The target is a barstar (barnase inhibitor) domain-containing protein from Niveibacterium, possibly just one domain of it: MSPFQASAGLNGVFRCTTEQATALQRAAEQRRYITAAIDLPRDVSPPTIFEGFASAMRFPEWFGNNWDALADCLSDLSWLDEEGYLIILRGCGRAFPKHEGNWAMLMDILKESAAFWQREGVPFCVLVDEGPQDLPPLPIT

The starting binder is a nanobody, numbered straight along its chain rather than by an antibody scheme: DVQLVESGGGLVQPGGSLRLSCAASESISRFRIMAWYRQGPGEQRELVAVIYVRGSTYYADSVKGRFTISRDNAKNMVYLLMSNLRPEDTAVYYCNRISKGPWGQGTQVTVSS

Here is the predicted structure of the unmutated complex.
Amino acid sequence: MSPFQASAGLNGVFRCTTEQATALQRAAEQRRYITAAIDLPRDVSPPTIFEGFASAMRFPEWFGNNWDALADCLSDLSWLDEEGYLIILRGCGRAFPKHEGNWAMLMDILKESAAFWQREGVPFCVLVDEGPQDLPPLPIT
Amino acid sequence: DVQLVESGGGLVQPGGSLRLSCAASESISRFRIMAWYRQGPGEQRELVAVIYVRGSTYYADSVKGRFTISRDNAKNMVYLLMSNLRPEDTAVYYCNRISKGPWGQGTQVTVSS
């Protein structure tokens, strides 16, 4: 199974099963991709989102802890200097109606980041473990 | 490799102002996060200010409120506007990518009465 194609890479934000997330995580680690797993708490608030990404992706201490800073960091990642990126979001199978705006903002940022990295020729894949149906499913190997 | 050329330094009296410029040899929009550093006599190089491509900024406590970092991606320029300068701001100032060298020649700023 090779979910990361050589020419285009796997770029985007996809829903997946836990089994698929585990399999892709192993494949990405074998290719020396940066892999980051982020557990989203029931309160999907901006501070918890920023802390989750900063911790998992080792954002430097000057990270501004706001949406614009998150978007810029995800489209830079030069402190990691790797051949590809796999981000796994967990805890997303539950509905969060009162946090719908924060979820939508995060999804927009991740989709923009994936598009940026696709233009740069770098694999950037976000897996939403047991994610909502409005996300496209992970493409079959 | 990106070449970065700093300019705009000089001798200035306390309370004065200077604008430093950093010209890049290739598009700085590719480098989402840029910074100014400085190194005083006998001191370690220290981070002064950071600017994200979308315009958010970070400043060291010692310069907060007095310095303003900005960037012009179309012209491949990064700037540092320094106001209310103090003798302790005397240093060679460098711009760079936040995580990587190499360093340019820098530009000397001297604050002396």
């Amino acid at each position: 199974m090779s979910p990361f194609q050589a020419s285009a890479g796997l770029n985007g934000v996809f829903r997946c099963t836990t089994e698929q997330a585990t399999a892709l995580q192993r494949a990405a680690e074998q290719r020396r991709y940066i892999t980051a797993a982020i557990d989203l708490p029931r309160d999907v608030s901006p501070p918890t989102i920023f802390e989750g990404f900063a911790s998992a992706m080792r954002f430097p201490e000057w990270f501004g802890n706001n949406w614009d800073a998150l978007a810029d960091c995800l489209s830079d990642l030069s402190w990691l200097d790797e051949e590809g990126y796999l981000i796994i979001l967990r805890g997303c199978g539950r509905a969060f109606p009162k946090h719908e705006g924060n979820w939508a903002m995060l999804m927009d940022i991740l989709k923009e980041s994936a598009a940026f990295w696709q233009r740069e020729g770098v694999p950037f894949c976000v897996l939403v473990d047991e994610g909502p149906q409005d996300l496209p499913p992970l493409p079959i190997t | 490799d990106v070449q970065l050329v700093e300019s705009g330094g000089g001798l200035v009296q306390p309370g004065g102002s200077l604008r430093l410029s950093c010209a890049a040899s290739e598009s700085i929009s590719r480098f989402r996060i840029m910074a100014w550093y400085r190194q005083g006599p006998g001191e370690q190089r220290e981070l002064v200010a950071v600017i994200y491509v979308r315009g958010s900024t970070y400043y060291a406590d010692s310069v907060k409120g007095r310095f303003t970092i900005s960037r012009d991606n179309a012209k491949n320029m990064v700037y540092l506007l320094m106001s209310n300068l103090r003798p302790e701001d005397t240093a060679v100032y460098y711009c760079n990518r936040i995580s990587k060298g190499p360093w340019g020649q820098g530009t000397q700023v001297t604050v002396s009465s």

The site includes helical target residues from D68 to D76, plus E112, F116 and E120, and loop residues including W62, G64, N66, S78 and W79. Every structure and outcome here is a model's informed guess, and none has been measured.

Each design makes substitutions in the template, the best binder so far. The starting template has no reliable placement on the target, so its contacts are unknown.

What happens with F to W at position 31 and R to K at 32 in CDR1, together with Y to D at 52 and V to D at 53 in CDR2?

Prediction: The set is computed to be unfavorable. The binder still finds no dependable pose, so contacts offer no explanation.

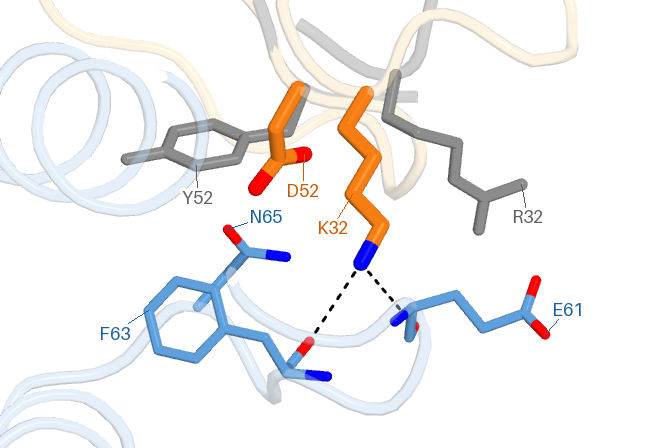
Y to D at 52 and R to K at 32 near target E61, F63 and N65, with the old binder laid onto the new pose, old side chains gray, new ones orange and target residues blue. Only one of the repeated predictions is pictured each time, with dashes for its possible hydrogen bonds; the description keeps to bonds found in a majority of the models.

What about I to F at position 33, Y to M at 52 and, in CDR3, I to L at 98 and S to P at 99?

Prediction: This design is inferior by the score. Its placement remains uncertain, and no single substitution can be blamed.

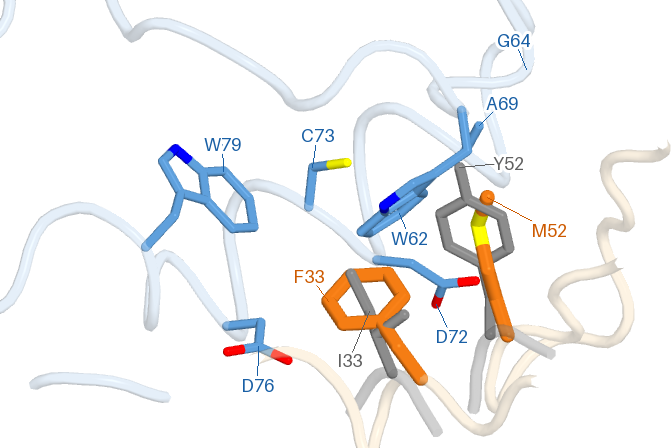
Y to M at 52 and I to F at 33, with target W62, D72, D76 and W79.

How does F to L at position 31 fare alone?

Prediction: It is computed to be favorable and becomes the template. The binder now settles on the target, with L31 just grazing target D76. So light a contact hardly explains the gain; the smaller side chain may help CDR1 find its seat.

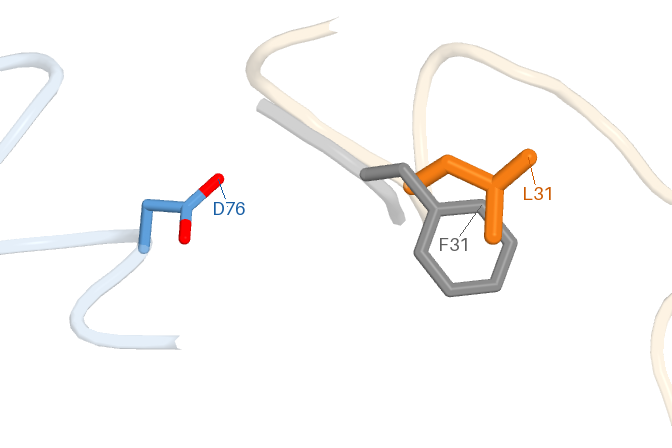
F to L at 31, with target D76.

Consider V to I at position 50, Y to W at 52 and I to F at 98. All three old residues lie against target W62. Y52 also meets target A69 and D72 and hydrogen-bonds to the backbone of W62 and G64, while I98 reaches target W79 and makes a backbone hydrogen bond to S78. What follows?

Prediction: The design is far inferior by the score, and the pose becomes unreliable. Three larger side chains may crowd target W62, and tryptophan lacks tyrosine's hydroxyl.

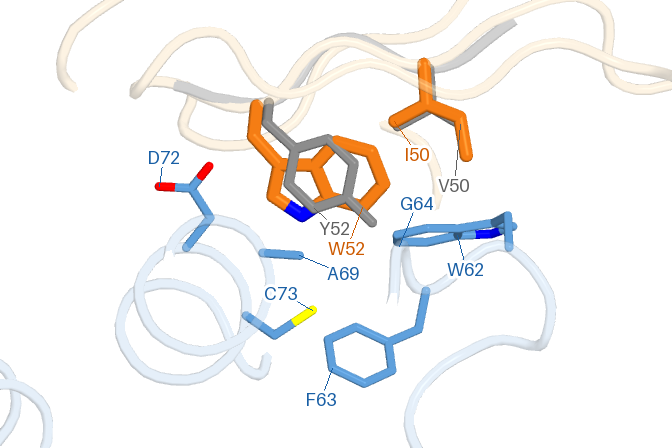
Y to W at 52 and V to I at 50, with target W62, G64, A69 and D72.

Suppose Y to W at position 52 comes with V to S at 53 and I to Y at 98. V53 rests on target D72 and hydrogen-bonds to it through its backbone. How does this compare with the template?

Prediction: It is computed to be strongly unfavorable, with no trustworthy pose. Extra bulk at 52 and 98 is again a suspect, though neither is tested alone.

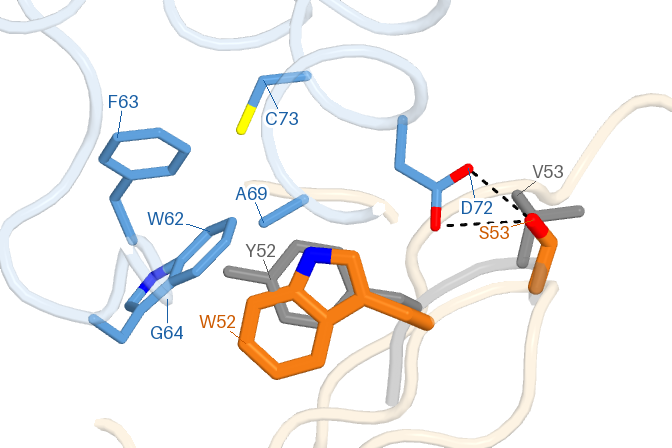
Y to W at 52 and V to S at 53, with target W62, G64, A69 and D72.

Binder R54, in CDR2, lies against target D68 and D72, holding D72 by a salt bridge and a backbone hydrogen bond. What does R to H at position 54 do?

Prediction: Histidine is superior by the score and enters the template. It keeps the packing and backbone bond, adds target A69, and swaps the salt bridge for a hydrogen bond, while binder R32 loses a hydrogen bond to target S75. The compact ring may fit this particular pose more closely.

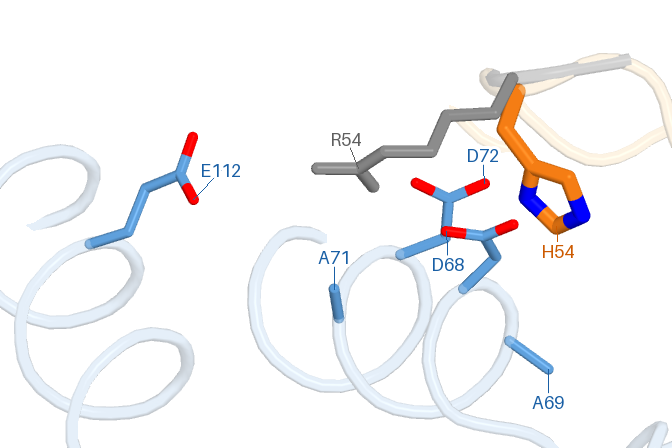
R to H at 54, with target D68, A69 and D72.

Take R to K at position 32, V to Y at 53 and H to R at 54. R32 touches target D76 and F116 and hydrogen-bonds to the backbone of S75; V53 and H54 both engage target D72. What is the result?

Prediction: The combination is computed to be highly unfavorable. K32 loses the bond to target S75, and Y53 keeps only its backbone bond. R54 forms salt bridges to target D72 and E112 but leaves D68 and A69. The lost contacts may outweigh the new charge pairs.

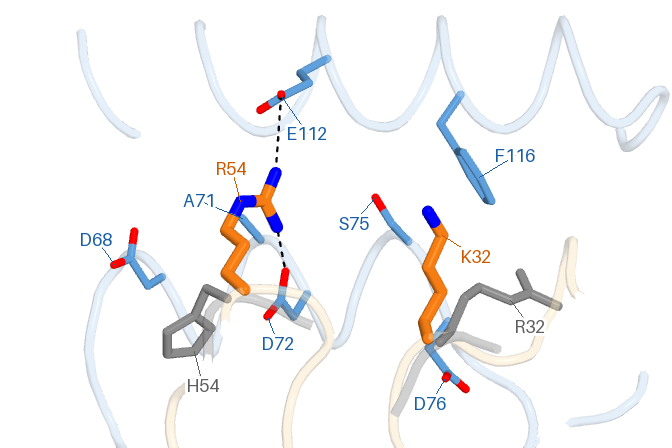
H to R at 54 and R to K at 32, with target D72, S75, D76, E112 and F116.

Binder S56, in CDR2, has no consistent target contact. Does S to L at position 56 matter?

Prediction: The substitution is computed to be about neutral, and the template keeps serine. Leucine only brushes target G64, N66 and A69, probably burying too little surface to count.

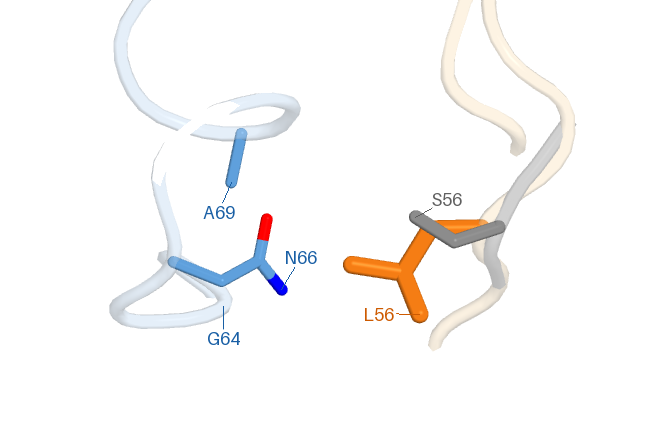
S to L at 56, with target G64, N66 and A69.

In the current template, L31 makes no lasting contact. What comes of L to F at position 31?

Prediction: By the score, phenylalanine is far inferior here. It skims target D76, but its neighbors shift. Binder R32 trades target D76 and F116 for packing and a salt bridge at D72, and binder I33 loses its packing on D72. Position 31 seems to act indirectly, through the seating of CDR1.

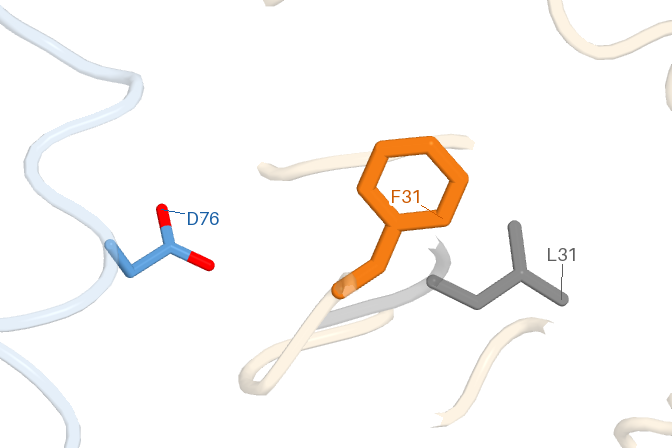
L to F at 31, with target D76.

Binder Y58 leans on target W62. How does Y to T at position 58 turn out?

Prediction: It is computed to be very unfavorable, and the model can no longer place the binder with confidence. Threonine is probably too short to replace the ring's cover over the tryptophan.

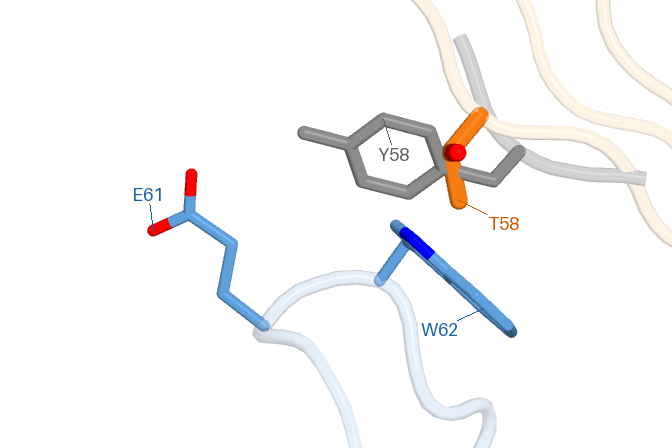
Y to T at 58, with target E61 and W62.

Now combine R to K at positions 30 and 32, V to Y at 53 and S to L at 56. R30 and S56 have no regular contacts, R32 meets target S75, D76 and F116, and V53 meets target D72. Where does this land?

Prediction: The design is superior by the score, and all four substitutions join the template. K30 rests on target F116 and forms a salt bridge with E120. K32 lies along target D72, S75 and F116, Y53 keeps the backbone bond, and L56 touches target G64. Binder R97 also gains a salt bridge and hydrogen bond to target D76, and packing on S78. Lysine's hydrocarbon stem and charged tip suit an aromatic ring beside an acid, but no one substitution can claim the gain.

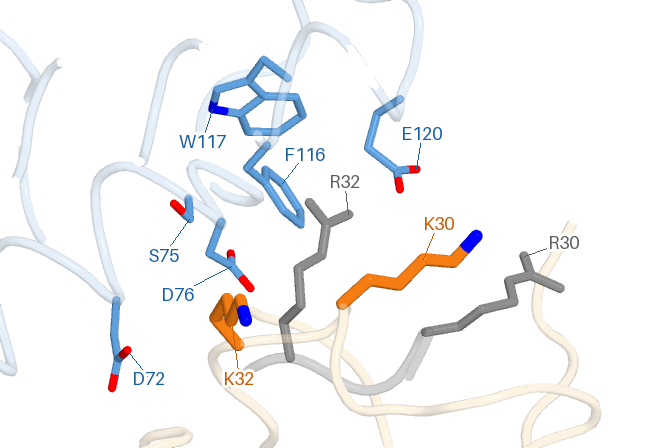
R to K at 32 and at 30, with target D72, S75, F116 and E120.

What of I to E at position 33, Y to S at 52 and R to S at 97? I33 nestles among target W62, D72, C73, D76 and W79, Y52 spans target W62, G64, A69 and D72, and R97 pairs with target D76.

Prediction: The result is far inferior by the score, with no stable placement. Plausibly, glutamate is repelled by the aspartates, while the serines give up an aromatic contact and a salt bridge.

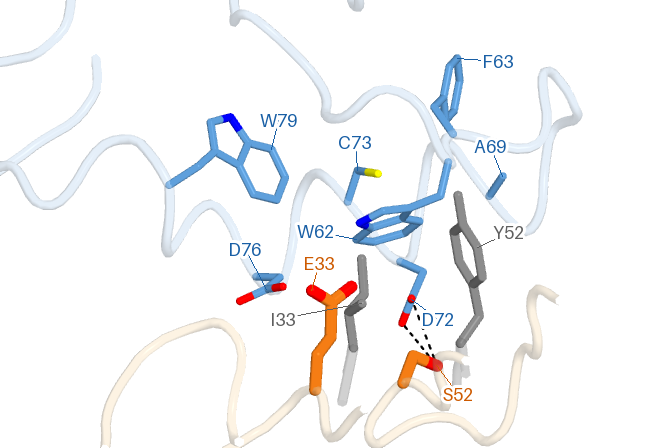
I to E at 33 and Y to S at 52, with target W62, D72, D76 and W79.

Binder L56 sits against target G64. What does L to H at position 56 bring?

Prediction: Histidine is computed to be strongly unfavorable. It touches and hydrogen-bonds to target N66, but binder K30 leaves target F116, and binder R97 loses its hydrogen bond to target D76 and its packing on S78. The new bond may tilt the binder at the expense of distant contacts.

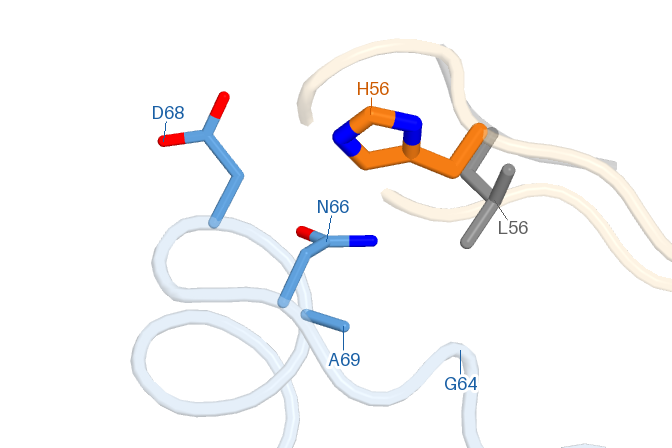
L to H at 56, with target G64 and N66.

In CDR3, K100 touches target S78 and forms a salt bridge with D81. How does K to Q at position 100 fare?

Prediction: Glutamine is inferior by the score and keeps no steady contact. Binder K32 gains target D76, while binder K30 loses target F116. Removing a positive charge beside an acid likely contributes.

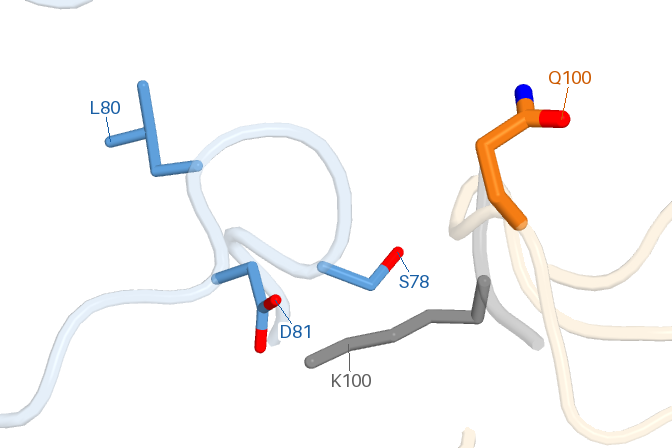
K to Q at 100, with target S78 and D81.

What happens with L to F at position 31, H to R at 54 and S to D at 99? L31 grazes target D76, H54 engages target D68 and D72, and S99 lightly touches target S78 and W79.

Prediction: Together they are computed to be favorable and are carried forward. F31 still only skims target D76, R54 forms salt bridges to target D68, D72 and E112, and D99 settles against target W79. Binder I33 loses target C73, and binder Y52 its bond to the backbone of target W62. Arginine's reach across the acids may help, but both F31 and R54 appear in poorer designs, so their value seems to depend on the surrounding sequence.

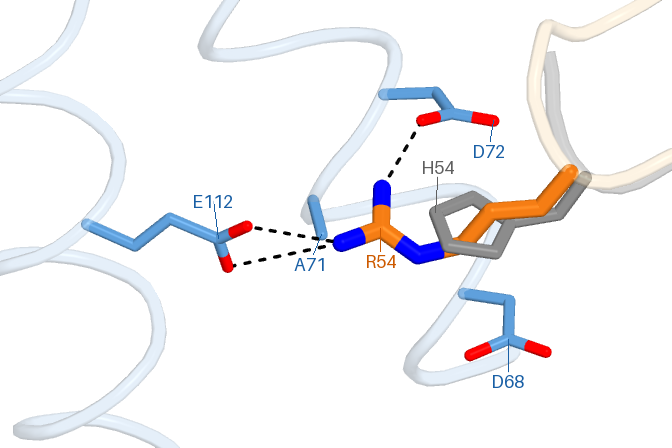
H to R at 54, with target D68, D72 and E112.

This is the best design overall, far superior to the start by the score and with a confidently predicted interface: DVQLVESGGGLVQPGGSLRLSCAASESISKFKIMAWYRQGPGEQRELVAVIYYRGLTYYADSVKGRFTISRDNAKNMVYLLMSNLRPEDTAVYYCNRIDKGPWGQGTQVTVSS

It differs from the start at K30, K32, Y53, L56 and D99.

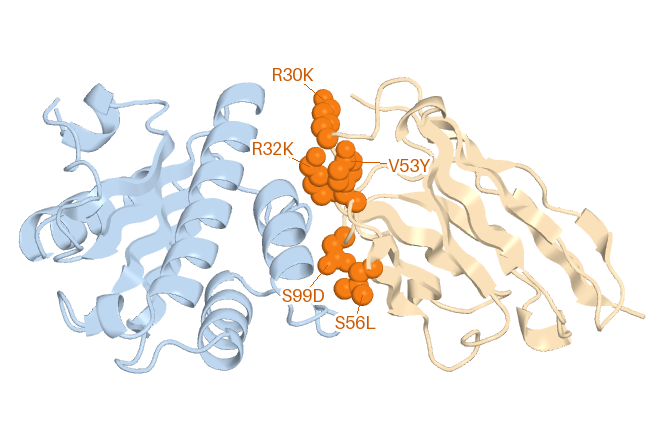
The final complex, with the target pale blue, the binder pale orange and side chains that differ from the start as orange spheres.

The predictions favor a close hydrophobic fit around target W62 and W79: aliphatic side chains at binder positions 33, 47, 50 and 98, and tyrosines at 52 and 58. Around that core they favor long, positive side chains, with K30 at target F116 and E120, K32 along target D72 to D76, R97 at target D76 and K100 near target S78 and D81. Position 54 takes histidine or arginine, depending on context, to engage target D68 and D72. Backbone hydrogen bonds from both 53 and 54 to target D72 help anchor CDR2.

The predictions disfavor shortening Y58, removing the charge at 100 and placing histidine at 56. Less certainly, since these substitutions come in groups, they disfavor extra bulk around target W62 and an acid at 33. Position 31 appears to matter despite hardly touching the target, so it is best judged along with the rest of the binder.